Biochemist: The target is the bacterial RQC P-site tRNA stabilizing factor, possibly one domain of it: MRLDKYLKISRLIKRRTVANEACDAGRVLVNEQQVRASYQVKPGDIIEINMGTRAVRVEVLSVQENVGKNDAPLLYRLLR

The starting binder is a nanobody, numbered sequentially along its chain: QVQLVETGGGLVQAGGSLRLSCAASGNIYSLGVMGWFRQAPGKQRELVAAISISGGTIYADSVKGRFTISRDNTKGSVYLQMNSLKPEDTAVYYCAASDSSEPYPVYDYWGRGTQVTVSS

In silico complex, binder last:
């Protein structure tokens, strides 16, 4: 699954175009490296998202596509 | 605060079954998502299965069709039925849960783990 699609489906970034732009701007790191929006996400990846006033770090738990809105939080765990 | 305790681990032959149970104590009404994670020696801890308060589930690809997660919200318990066990399933299995008040699932509650060993 592409990183921009994963960010949208997981609802970590609500809009796919915003997720794509964040990847291009270097505001999204995977395993501490800047990656393209087309990066193929896998379980165990650590995604860091710079949200301006805060940063969010998550571990990818699942990349399955047909997850309802209310179950999107199952796809990851937040890292403190 | 919540404490989680796993039971039901043990030694089993390949092709066999085990049922893991996780009992919660303390403020069980603060439990959010719950899940089972596992860690084999020398490997990173991985998700096995997770379940939301409403009963939505996800599974690791390696266990789909073999394992079933379920929960009892009134007891604050979560279960893992493990069928068709393989030697590759050998690991310490951890019960984990998030706080339902958090907008993102931070798995802050963890059990001590239970060993599952699958022999050929």
């Amino acid at each position: 699954m592409r990183l921009d699609k994963y960010l949208k489906i997981s609802r970590l970034i609500k809009r796919r175009t915003v997720a794509n732009e964040a990847c291009d701007a270097g505001r999204v790191l995977v395993n501490e490296q800047q990656v393209r929006a087309s990066y193929q996400v896998k379980p165990g990846d650590i995604i860091e998202i710079n949200m301006g006033t805060r940063a969010v770090r998550v571990e990818v738990l699942s990349v399955q596509e047909n997850v309802g809105k209310n179950d999107a939080p199952l796809l990851y765990r937040l890292l403190r | 605060q919540v404490q989680l305790v796993e039971t039901g681990g043990g030694l089993v032959q390949a092709g066999g079954s085990l049922r893991l149970s996780c009992a919660a104590s303390g403020n069980i009404y603060s439990l959010g998502v719950m899940g089972w994670f596992r860690q084999a020696p020398g490997k990173q801890r991985e998700l096995v299965a997770a379940i939301s308060i409403s009963g939505g589930t996800i599974y690791a690809d390696s266990v789909k069709g073999r394992f079933t997660i379920s929960r009892d919200n009134t007891k604050g318990s979560v279960y893992l039925q493990m069928n068709s066990l393989k030697p590759e399933d050998t690991a310490v299995y951890y019960c984990a849960a998030s706080d339902s008040s958090e907008p993102y699932p931070v798995y802050d509650y963890w059990g001590r783990g239970t060993q599952v060993t699958v022999s050929s």

Where does it sit?

Structural biologist: On a patch of helix, strand and loop, where the target's L61, P73, L74, Y76 and L78 offer nonpolar surface beside charged D71, R77 and R80. All three CDRs and some framework residues reach it. Structures and effects alike come from comparing computed models, not from measurements. Each candidate modifies the template, meaning the best design so far.

Biochemist: What does I51L/Y104V/Y107F do?

Structural biologist: Computed binding goes down sharply. Binder V104 still meets target Y76 and L78, and F107 meets target R77, but neighboring P105 loses target Y76. CDR3 may fit less well, though no single change can be blamed.

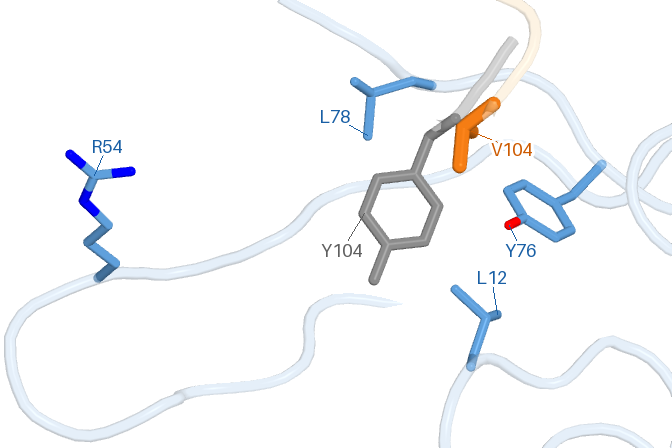
Y104V, old side chain gray and new orange, with target L12, R54, Y76 and L78 in blue. Only one of the repeated predictions is pictured each time, with dashes for its possible hydrogen bonds; the text follows the consensus of the predictions, so the two can differ.

Biochemist: And I51E/Y104D/Y107G?

Structural biologist: It is predicted to bind far worse, and cannot be placed reliably. Glycine removes the ring that lay against target R77, while a charge at binder position 51, usually inward-facing, may disturb the fold.

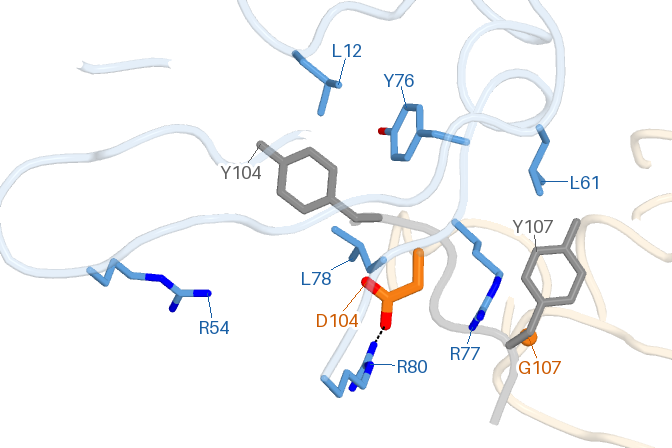
Y104D/Y107G with target Y76, R77 and L78.

Biochemist: What about I51V/G56Y/V106L?

Structural biologist: This is predicted to bind more weakly. Binder Y56 rests against target V67, D71 and L74, where glycine made little contact, and L106 retains target L78 and R80. These contacts don't explain the loss.

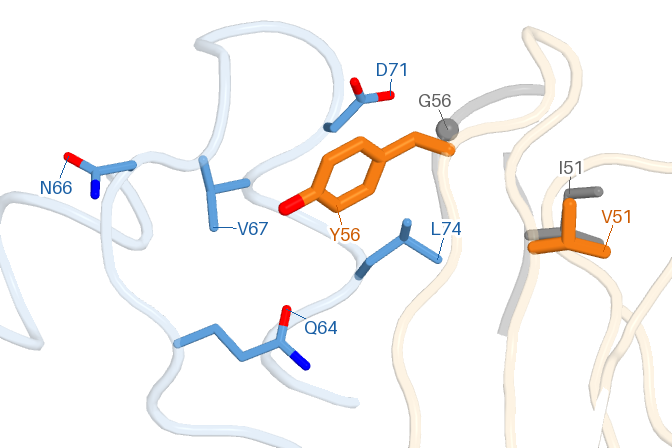
G56Y/I51V with target V67, D71 and L74.

Biochemist: How does S52A/I58P/Y104H fare?

Structural biologist: It is predicted to destabilize the complex greatly, leaving the pose uncertain. Alanine lacks the hydroxyl of binder S52, a hydrogen-bond partner of target D71, and proline may distort the stretch facing target Q64 and L74.

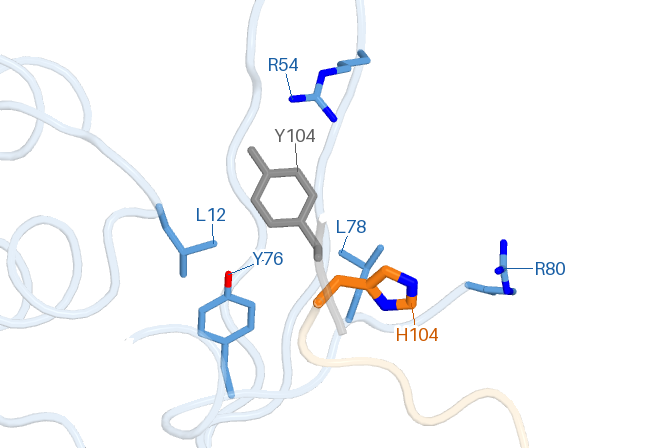
Y104H, overlaid on the template's pose, with target Y76 and L78.

Biochemist: And V33I/T57A/D108E?

Structural biologist: Computed binding goes up, making this the template. In CDR1, the larger I33 reaches target P73 as well as L74, and binder Y107 gains target L61. Better nonpolar packing may outweigh the lost salt bridge from binder D108 to target R80.

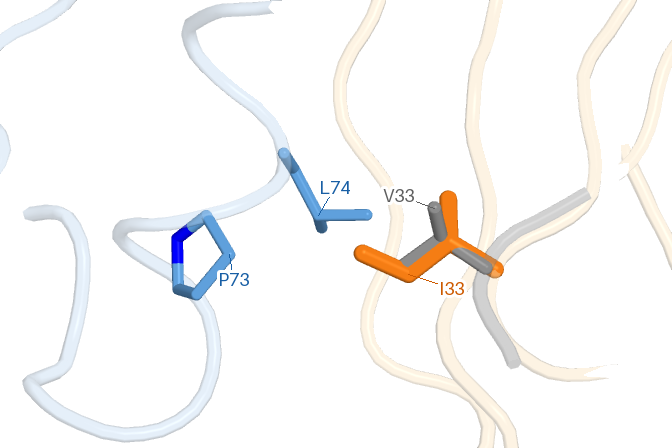
V33I with target P73 and L74.

Biochemist: What comes of I51W/Y104V/P105F?

Structural biologist: The candidate is predicted to bind much more weakly, with no dependable pose. Binder P105 had fitted against target P73 and Y76 while hydrogen-bonding to L78, backbone to backbone. Phenylalanine may upset that arrangement, and tryptophan may crowd the nanobody's core.

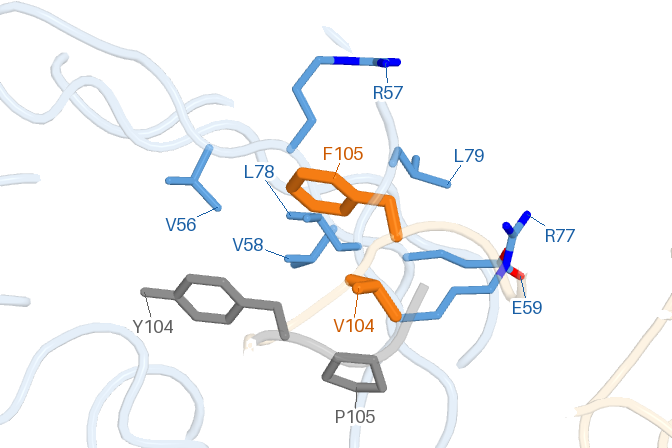
P105F/Y104V, overlaid on the template's pose, with target V56, R77 and L78.

Biochemist: And I33R/A50M/Y59F?

Structural biologist: Together they are predicted to be very harmful. Binder R33 still touches target P73 and L74, and M50 now presses on that leucine, but position 59 loses its backbone hydrogen bond to target Q64. Charge and bulk may suit this nonpolar spot poorly.

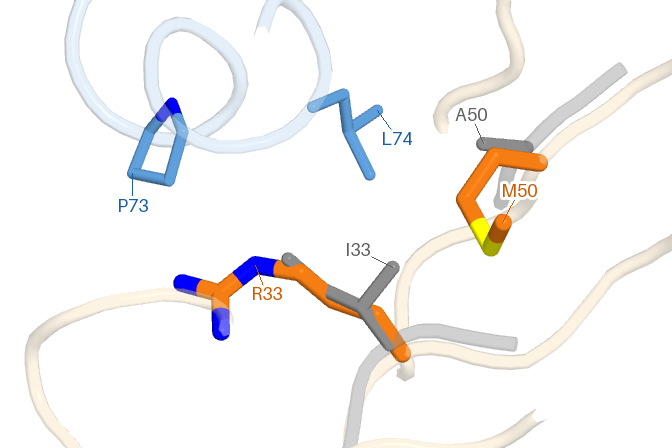
I33R/A50M with target P73 and L74.

Biochemist: What happens with I33V/P105M/Y107W?

Structural biologist: Computed binding drops steeply, and no placement is trustworthy. The binder gives up proline's rigidity and enlarges the ring that met target L61 and R77; either could unsettle CDR3.

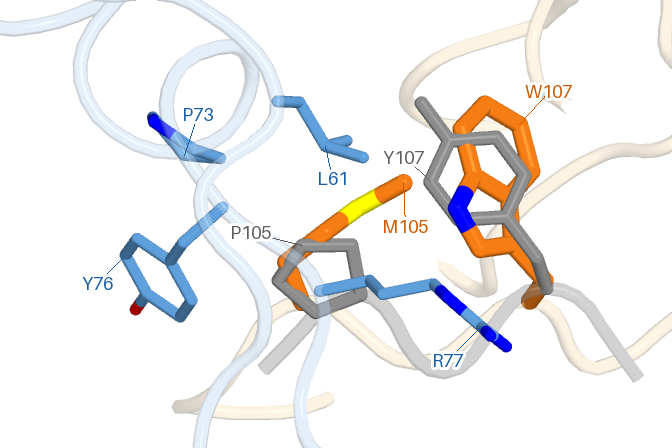
P105M/Y107W with target L61, P73, Y76 and R77.

Biochemist: And A57T alone?

Structural biologist: It is predicted to be harmless, with no gain, so the template stays. Either residue only grazes target L74. This suggests the earlier improvement came from V33I, D108E or both.

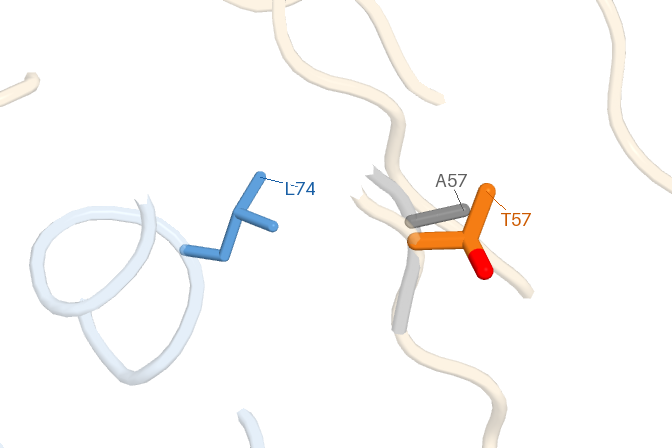
A57T with target L74.

Biochemist: How about A57T/V106E/E108K?

Structural biologist: This is predicted to bind more tightly and becomes the template. Binder E106 keeps valine's contact with target L78 and adds a salt bridge to R80, while K108, like the glutamate before it, has no steady partner. Framework F37 also gains target R77. The bridge is a plausible contributor, but it isn't isolated.

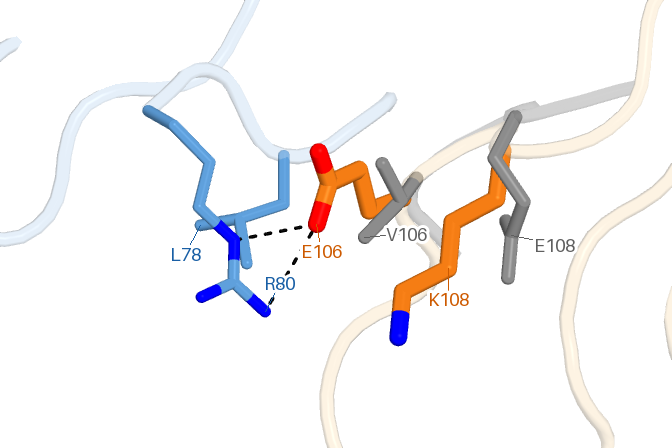
V106E/E108K with target L78 and R80.

Biochemist: What does I58M/P105G/Y107F do?

Structural biologist: It is predicted to bind far worse, and the pose shifts. Binder G105 loses the backbone bond to target L78, F107 has no lasting contact, and framework F37 and L47 leave target L61. Glycine's flexibility may loosen CDR3.

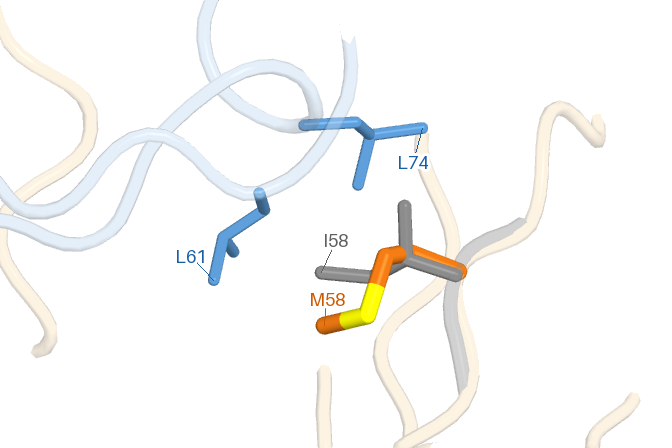
I58M, with the old binder overlaid on the new pose, beside target L61 and L74.

Biochemist: And Y104D by itself?

Structural biologist: Computed binding is about level, and the template stands. Aspartate gives up target L12 but still contacts Y76 and L78, adding a hydrogen bond to target Y76 and a salt bridge to target R54. Polar bonds apparently compensate for the ring, so this change alone probably doesn't explain the I51E/Y104D/Y107G result.

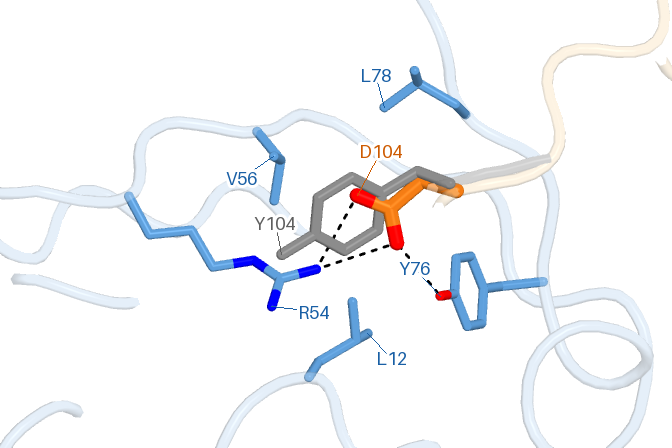
Y104D with target L12, R54, Y76 and L78.

Biochemist: What about I58H/Y104F/P105Q?

Structural biologist: They are predicted to destabilize the complex severely. Binder F104 finds new neighbors, but H58 trades target S62 and L74 for L61, and Q105 makes a backbone hydrogen bond to target Y76 instead of L78. CDR3 may have slipped along the target strand.

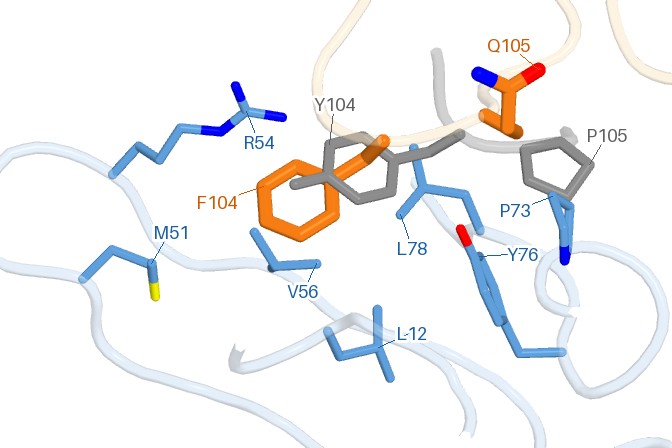
Y104F/P105Q with target M51, P73, Y76 and L78.

Biochemist: And I33Y/I51L/Y107N?

Structural biologist: Computed binding falls a long way, with the pose unresolved. Tyrosine may be too bulky beside target P73 and L74, and asparagine too small and polar to cover target L61 and R77.

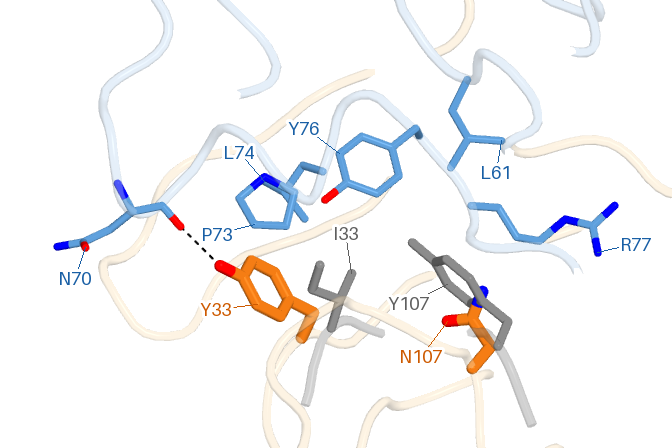
I33Y/Y107N with target L61, P73, L74 and R77.

Biochemist: How does Y29S/T57A/E106L compare?

Structural biologist: It is predicted to bind about equally well, so the template is kept. Binder position 29 has no steady contact either way, and L106 holds target L78 but loses R80. That salt bridge therefore looks dispensable.

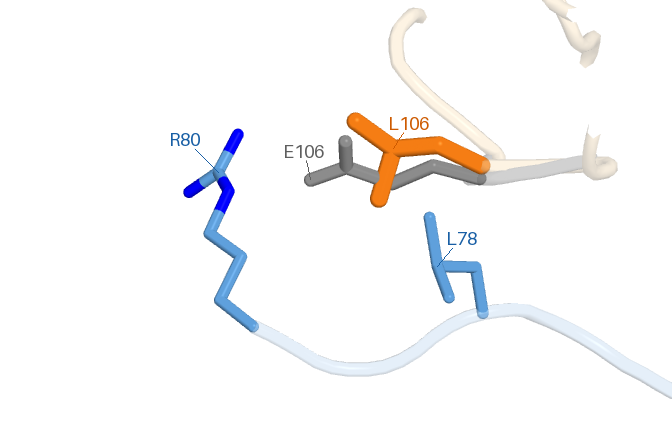
E106L with target L78 and R80.

Biochemist: And S98T?

Structural biologist: It is predicted to be helpful and is carried forward. Neither residue at this CDR3 position touches the target consistently, so contacts don't explain the gain. Threonine's branched side chain might steady the loop.

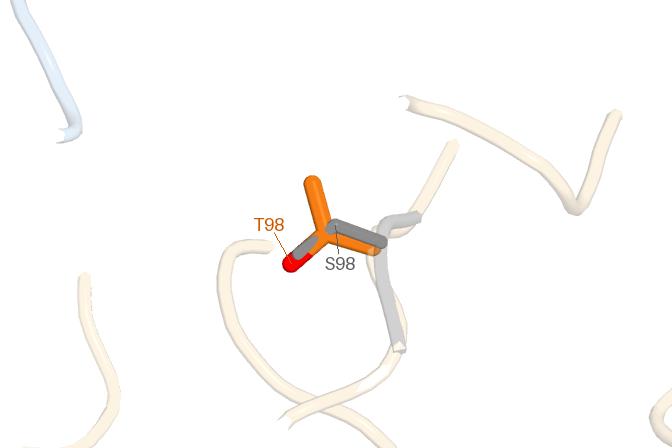
S98T, with no target residue near enough to draw.

Biochemist: What does P105T do?

Structural biologist: The candidate is predicted to bind worse. Threonine preserves the contacts with target P73 and Y76 and the backbone bond to L78, but binder Y104 loses target Y76. Proline's ring may help position its neighbor.

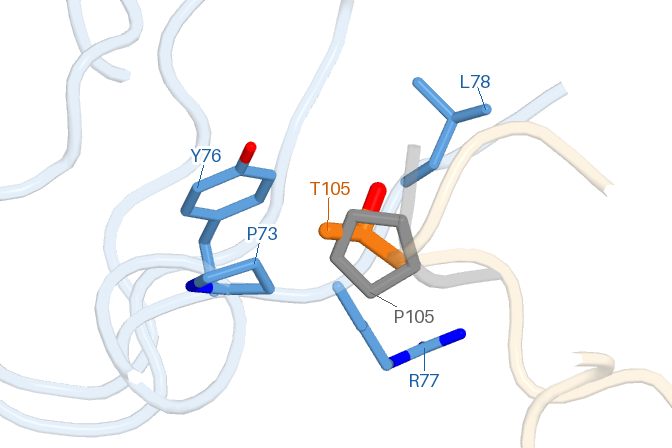
P105T with target P73, Y76, R77 and L78.

Biochemist: Which design is best overall?

Structural biologist: The one carrying V33I/S98T/V106E/D108K relative to the start. It is predicted to bind far better than the original, with a confidently modelled interface: QVQLVETGGGLVQAGGSLRLSCAASGNIYSLGIMGWFRQAPGKQRELVAAISISGGTIYADSVKGRFTISRDNTKGSVYLQMNSLKPEDTAVYYCAATDSSEPYPEYKYWGRGTQVTVSS

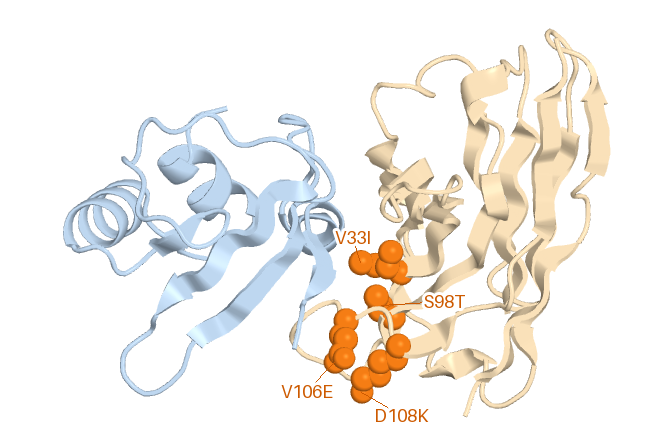
The final complex, target pale blue and binder pale orange, with side chains that differ from the start as orange spheres.

Biochemist: So what does this target want from a binder?

Structural biologist: The predictions favor moderately sized nonpolar side chains around target P73 and L74, supplied by binder I33 and I58, with S52 hydrogen-bonding to target D71. Binder F37, L47 and Y107 cover target L61, and the two aromatics also meet target R77. In CDR3 they favor proline at 105, its backbone paired with target L78, and threonine at 98.

Binder position 104 accepts tyrosine or aspartate, and 106 appears to take glutamate or leucine, all contacting target L78. The predictions argue against replacing binder P105. They also discourage arginine or tyrosine at binder position 33, and changing I51, I58 or Y107, although those warnings rest only on combined changes.